Scientist: The target is a MarR family DNA-binding transcriptional regulator from Gammaproteobacteria: MSLPTDAVDPLLLQNQLCHSLYSATNALVRAYRPLLEPLDLTYPQYLVMLALWEADGVAIKQLVSKTRLDSGTLTPILKRLEQKELIERRKGETDERQWLMCLTAVGRDLRQQAEDIPHRLWCMADMELEQARALKSAAEELYRQIRAREEQPKTT

The starting design is a 69-residue minibinder: FDSADDLYNFYLNAEYDIYVEAGAEVPDDEDGYDEPDPALVALGYRNYSEFHNAMKAAYEVMLDEFLAQ

Predicted structure:
Amino acid sequence: MSLPTDAVDPLLLQNQLCHSLYSATNALVRAYRPLLEPLDLTYPQYLVMLALWEADGVAIKQLVSKTRLDSGTLTPILKRLEQKELIERRKGETDERQWLMCLTAVGRDLRQQAEDIPHRLWCMADMELEQARALKSAAEELYRQIRAREEQPKTT
Amino acid sequence: FDSADDLYNFYLNAEYDIYVEAGAEVPDDEDGYDEPDPALVALGYRNYSEFHNAMKAAYEVMLDEFLAQ
Repeated sequence: MSLPTDAVDPLLLQNQLCHSLYSATNALVRAYRPLLEPLDLTYPQYLVMLALWEADGVAIKQLVSKTRLDSGTLTPILKRLEQKELIERRKGETDERQWLMCLTAVGRDLRQQAEDIPHRLWCMADMELEQARALKSAAEELYRQIRAREEQPKTT
Repeated sequence: FDSADDLYNFYLNAEYDIYVEAGAEVPDDEDGYDEPDPALVALGYRNYSEFHNAMKAAYEVMLDEFLAQ
């Protein structure tokens, strides 16, 4: 997606907002890699762990919603985290058909090792706190706007 | 099912159950989702991508039937 202007060729790569976001995202994921290696986590695995550290014992649908990972992507990630003994699935006490993804003791304790990762990443980006907050807000607004249009009902 | 949300939750858990019980190997990344997996082949699916798409398609049929009630 390029920025619309009357005086600028919209097909020049330098005008592509989407290219800037794509490049920044890829750079951030690469920067996470050495920070996550000591925890033995990939970036998507880390996102799932972040969601569970906020709220333990949640359904898979809640993890889809919180992480914004496609459900097809999420299933193998959850199996890998279970294989690593960081999470386990427990049956709901009130609804036997409901399964909850829960942290193990090891998975809960791993949070402590992750506490400095956001700060270390922020130092690598060399951003002031207000710049980082503004970028987050703009990215969230873009996400919401695009998602809202994708969810608009089609003409019947 | 009591709601479309209950159906979605059932589908996600069913897909997870089948994937785990089949003993499929977890790919290192999404590139591996298209590589053959013997455990999934035994169930009639070439790879993880085909398995997931089939499960999602079945869910979409069930959802259409639920919403038509």

How does it sit on the target?

Colleague: Its first helix runs from target K61, which meets binder D5, Y8, N9 and L12, to the target helix carrying T75, P76 and K79, which meets binder Y16, Y19 and V20. The binder's following loop reaches target T73 and R80, and its third helix rests Y48 and H52 against target G72. All the structures and binding effects here are computed, and would need experiments to confirm them.

Scientist: For the first step, does the Y8E+V26I variant lose affinity for the target?

Colleague: Yes, it is predicted to lose affinity, so the start remains the running best. In the first helix, E8 still lies against target K61 and adds a salt bridge to it. In the loop, I26 keeps valine's contacts and also reaches target Q83. These gains don't explain the loss, and neither edit can be singled out.

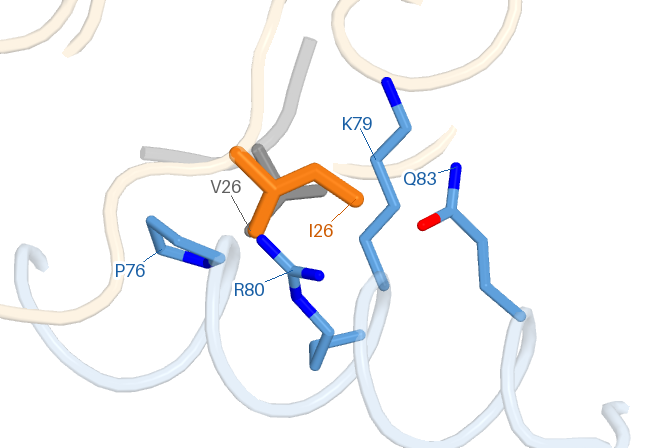
V26I beside target P76, K79, R80 and Q83, with the old side chain gray, the new one orange and target residues blue. These views use one predicted model apiece and draw its polar contacts as dashes; the text follows the consensus of the predictions, so the two can differ.

Scientist: Does Y33F weaken binding?

Colleague: No, predicted binding looks unaffected, and the edit isn't kept. Either ring at this loop position rests on target P76, which suggests that the hydroxyl contributes little.

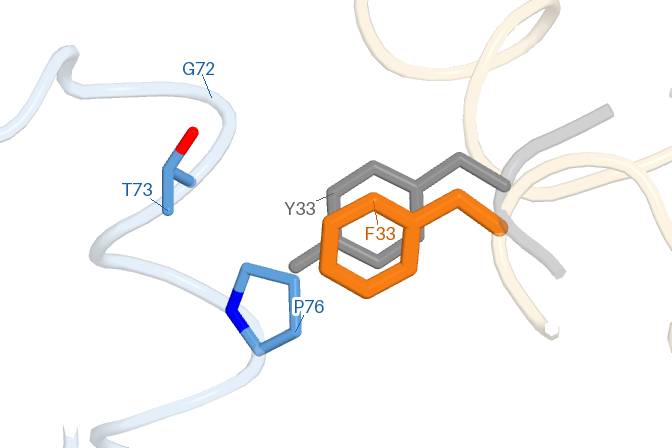
Y33F with target G72, T73 and P76.

Scientist: Would H52L strengthen how the binder grips the target?

Colleague: No, it weakens the modelled grip, so H52 stays. This third-helix histidine lies against target G72, whereas leucine meets target P76. Despite new contacts along the first helix, binder A24, E30 and Y48 lose hydrogen bonds to the target. Glycine leaves the backbone exposed, and a flat, polar ring may fit there better than a branched side chain.

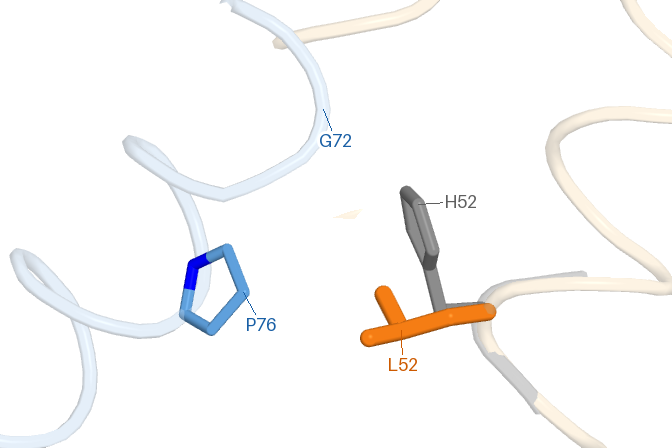
H52L near target G72 and P76, with the old binder laid onto the new pose.

Scientist: Is Y8I something I'd regret ordering, binding-wise?

Colleague: Probably; predicted binding gets far worse, and the edit is dropped. Binder Y8 lies against target K61, but the variant can't be placed reliably, so its contacts are unknown. Perhaps a broad ring covers lysine's hydrocarbon stem in a way that neither isoleucine nor the earlier glutamate matches.

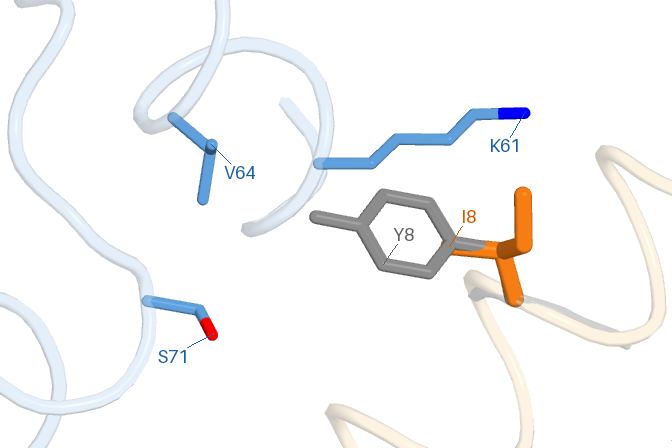
Y8I laid onto the earlier design's pose, with target K61, V64 and S71.

Scientist: Does the E30P variant lose affinity?

Colleague: No, it gains predicted affinity and becomes the running best. The loop gives up glutamate's hydrogen bond to target T73, and proline makes no lasting contact itself. Elsewhere, binder Y16 reaches target M101 and the backbone of binder A24 bonds to target Q83, although binder D28 nears the like-charged target D40. Proline restricts the backbone, so it may hold the loop in a useful shape.

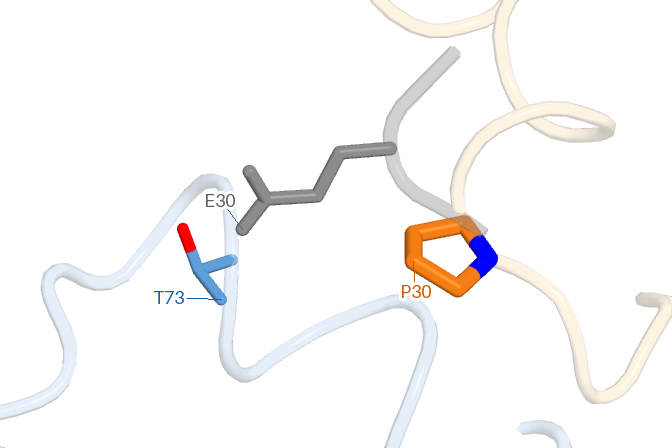
E30P with target T73.

Scientist: With E30P in place, does V20T+E25D weaken binding?

Colleague: Yes, greatly in the prediction, so neither is kept. Binder V20, in the first helix, sits against target K79, which the more polar threonine only grazes. Loop position 25 goes from brushing target Q83 to a salt bridge with target R80, while binder D6 loses its bridge to target R97. Losing nonpolar cover on the lysine may be costly, but this step doesn't separate the edits.

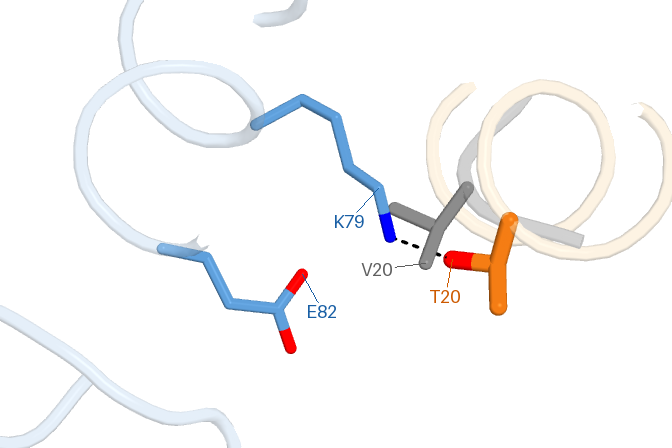
V20T with target K79 and E82.

Scientist: Would P27D+G32A strengthen the grip?

Colleague: Yes, it is predicted to strengthen binding, and both loop edits join E30P in the running best. Proline hardly reaches target R80, whereas D27 forms a salt bridge with it. Binder E25 gains hydrogen bonds to target R80 and Q83, and binder D28 gains one to target T42. Position 32 has no stable contact before or after, though alanine may stiffen the loop. Either edit, or both, could be responsible.

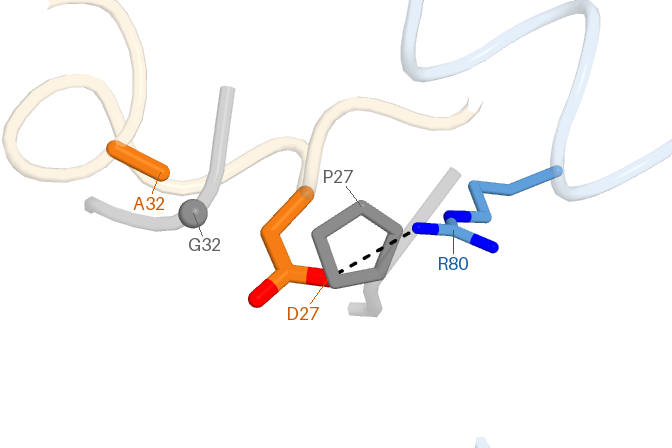
P27D+G32A with target R80.

Scientist: Would I regret ordering Y11Q+E15Y?

Colleague: Probably; computed binding is much worse, so the running best stands. Binder Y11 and E15, both in the first helix, only skim target S71 and T75 respectively, and their replacements hold no contact. Such small changes don't explain so large a loss.

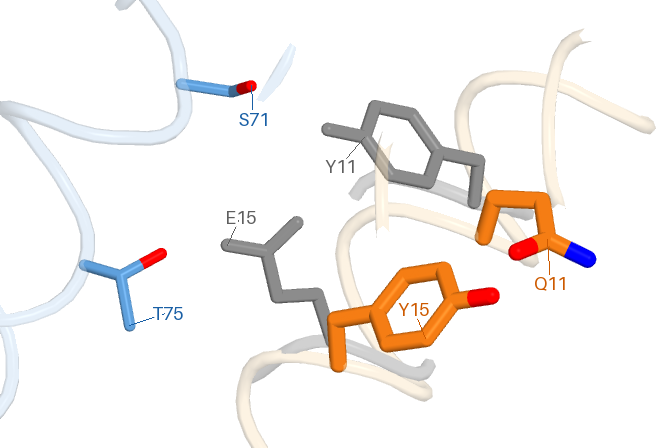
Y11Q+E15Y with target S71 and T75.

Scientist: Does the V20D+Y33D variant lose affinity for the target?

Colleague: Yes, a large loss is predicted, and both are discarded. Binder position 20 trades its packing against target K79 for a salt bridge with target R89, but brings a negative charge near target E82. In the loop, D33 loses the ring's contact with target P76, and binder Y19 also leaves that proline. Both sites seem to prefer nonpolar surface, though their shares of the loss are unknown.

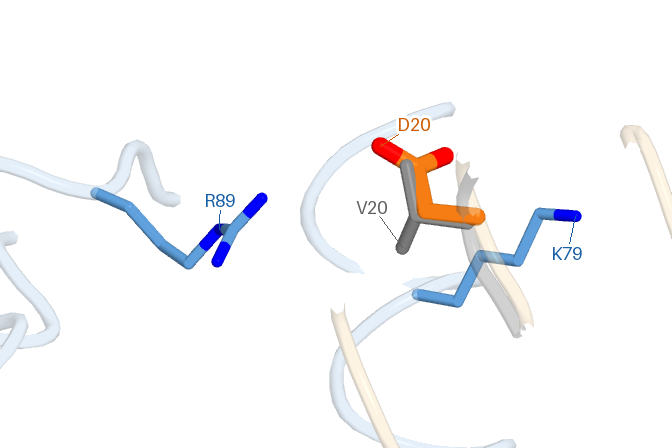
V20D with target K79 and R89.

Scientist: Does Y16F+D28R weaken binding?

Colleague: Yes, modelled binding falls sharply, so the pair is left behind. In the first helix, F16 keeps much of tyrosine's packing but cannot hydrogen-bond to target E82. In the loop, D28 bonds to target T42 and Q45 and nestles against target P76 and I77, and arginine loses all of that. A long, positive side chain may not suit that niche, but neither edit is tested alone.

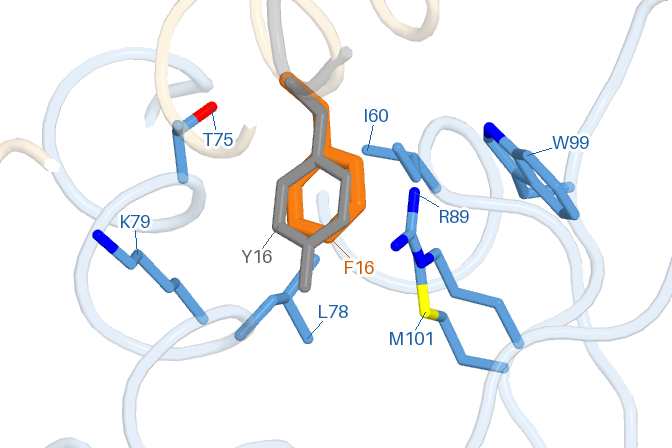
Y16F among target I60, T75, L78, K79, R89, W99 and M101.

Scientist: Would E25K+V26M tighten the binder's hold?

Colleague: No, the predicted hold is far weaker, and neither loop edit stays. Binder K25 loses glutamate's hydrogen bonds to target R80 and Q83 and merely brushes target K79. Binder M26 makes fuller contact than valine, against target R80 and Q83, but binder D28 loses its bond to target T42. Placing lysine beside a positive patch is a plausible cause, though methionine may contribute.

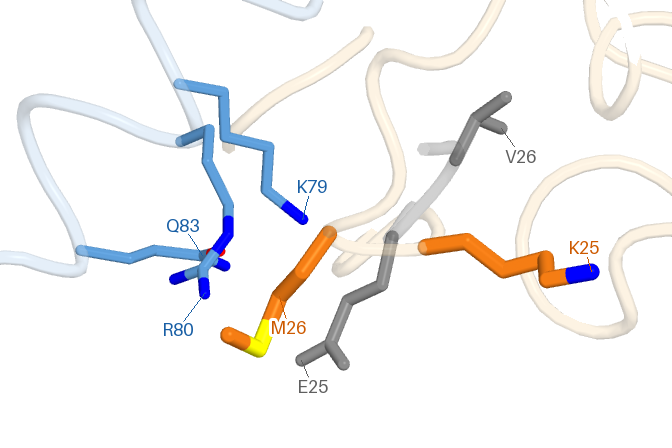
E25K+V26M with target K79, R80 and Q83.

Scientist: Is E25D alone something I'd regret ordering?

Colleague: Not really; expected binding is about the same, and the running best keeps E25. Aspartate replaces the hydrogen bonds to target R80 and Q83 with a salt bridge to that arginine, apparently an even trade. This points toward V20T as the trouble in V20T+E25D, although the loop has changed since that step.

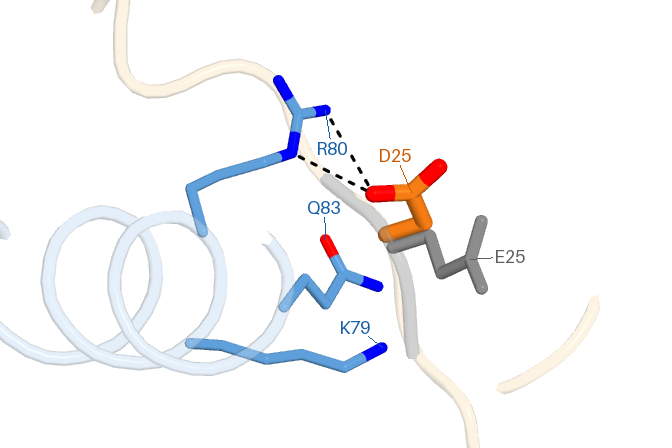
E25D with target K79, R80 and Q83.

Scientist: On the current running best, does Y33F cost affinity?

Colleague: No, predicted affinity is preserved, and Y33 stays. Phenylalanine keeps the loop's contact with target P76 and also touches target T73. Again, the ring seems to be enough without its hydroxyl.

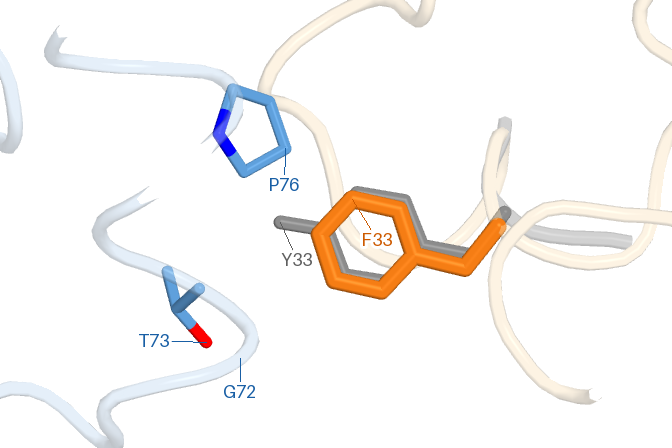
Y33F with target G72, T73 and P76.

Scientist: Does Y16L weaken binding?

Colleague: No, binding looks unaffected in the prediction, though the edit isn't adopted. Leucine still meets target T75, L78 and R89, but gives up target I60, K79 and M101 and the bond to target E82. Next door in the first helix, E15 gains a hydrogen bond to target T75, which may compensate. Neither ring nor hydroxyl appears essential here, making D28R the likelier cause of the loss with Y16F+D28R.

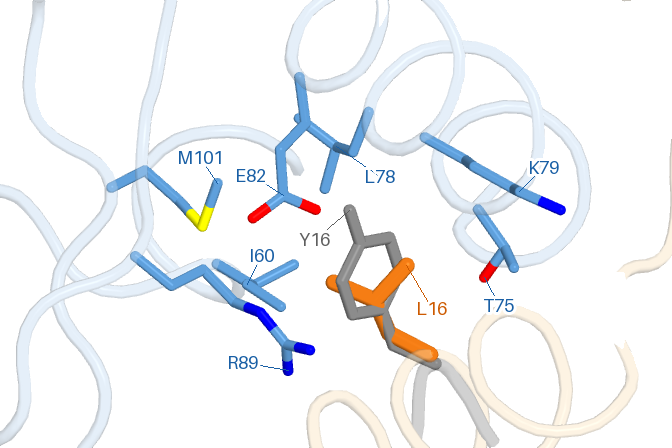
Y16L among target I60, T75, L78, K79, E82, R89 and M101.

Scientist: Would Y19S+D28V strengthen the grip?

Colleague: No, the computed grip is much weaker, and the running best is unchanged. No dependable bound arrangement emerges, so only the old contacts offer clues. Serine removes the first-helix ring that covers target T75, P76 and K79, while valine's side chain cannot make the loop aspartate's hydrogen bonds to target T42 and Q45. Either loss could matter.

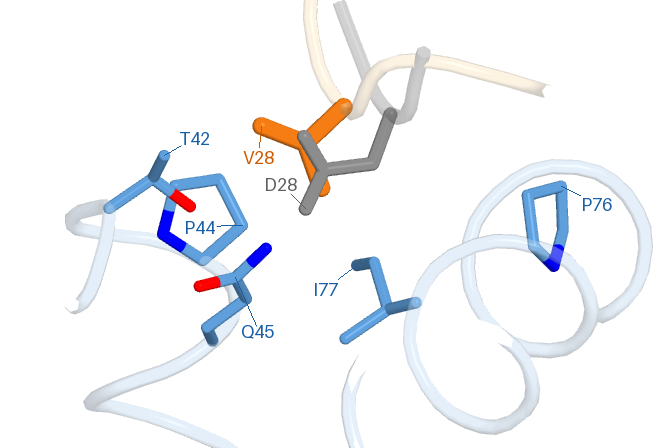
D28V with target T42, P44, Q45, P76 and I77.

Scientist: Would I regret ordering E25D+V26I, binding-wise?

Colleague: Not really; predicted binding is roughly unchanged, and the pair isn't carried forward. Binder D25 again pairs with target R80. Binder I26 turns valine's glancing contacts into packing against target P76 and a backbone hydrogen bond to target R80. Isoleucine thus looks tolerable, which casts suspicion on Y8E in the first step, albeit with a different loop.

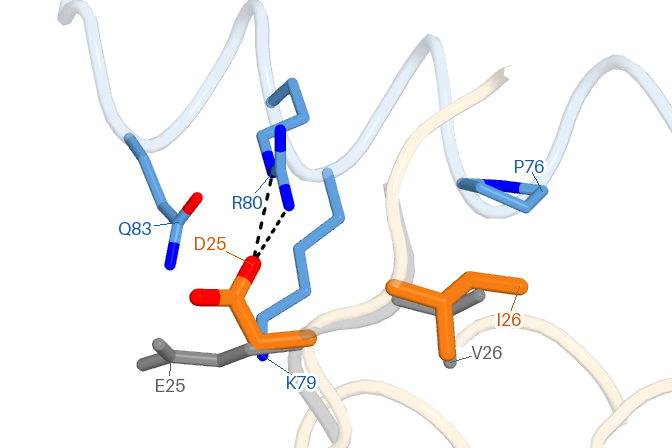
E25D+V26I with target P76, K79, R80 and Q83.

Scientist: Does the D27E variant lose affinity?

Colleague: No, modelled affinity holds about level, and D27 stays. The longer glutamate loses this loop position's salt bridge and only grazes target P76 and R80, while binder D6 gains a bridge to target R97. Either one bridge offsets the other, or the one at position 27 matters less than it appears to.

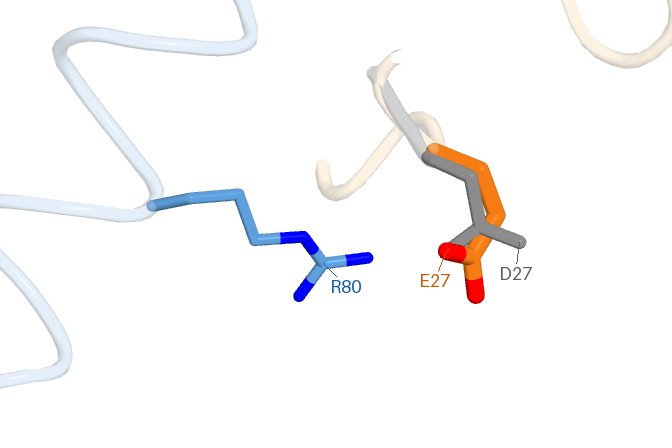
D27E with target R80.

Scientist: Which design comes out best overall?

Colleague: The one carrying P27D+E30P+G32A, which is predicted to bind far better than the start, with a confidently modelled interface: FDSADDLYNFYLNAEYDIYVEAGAEVDDDPDAYDEPDPALVALGYRNYSEFHNAMKAAYEVMLDEFLAQ

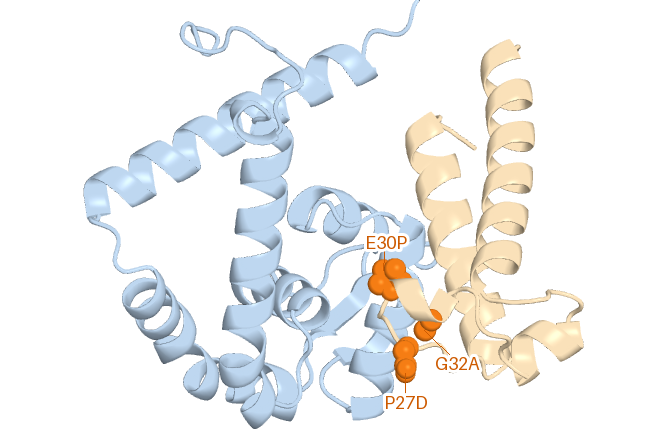
The whole final complex, with the target pale blue, the binder pale orange and the side chains changed by P27D+E30P+G32A as orange spheres.

Scientist: What does this target want from a binder?

Colleague: The predictions favor a first helix that combines packing with complementary charge. That means binder D5 and Y8 at target K61, binder D17 at target R89, and binder Y19 and a nonpolar V20 against target K79. Binder position 16 accepts tyrosine or leucine. Farther along, they favor tyrosine or phenylalanine at binder position 33 over target P76, and binder Y48 and H52 against target G72, though D5, D17 and Y48 are supported by contacts alone.

In the binder's loop, they favor an acid of either length at 25 and 27 near target R80, and aspartate at 28 for target T42 and Q45. Proline at 30 improves predicted binding without a lasting contact, perhaps by shaping the loop, and alanine at 32 may do likewise.

They argue against isoleucine at binder position 8 and leucine at 52. With less certainty, because those edits come in pairs, they also disfavor positive charge at 25 or 28, small polar replacements at 19, 20 or 33, and Y11Q+E15Y. An added salt bridge is no guarantee of better predicted binding, especially where it costs packing.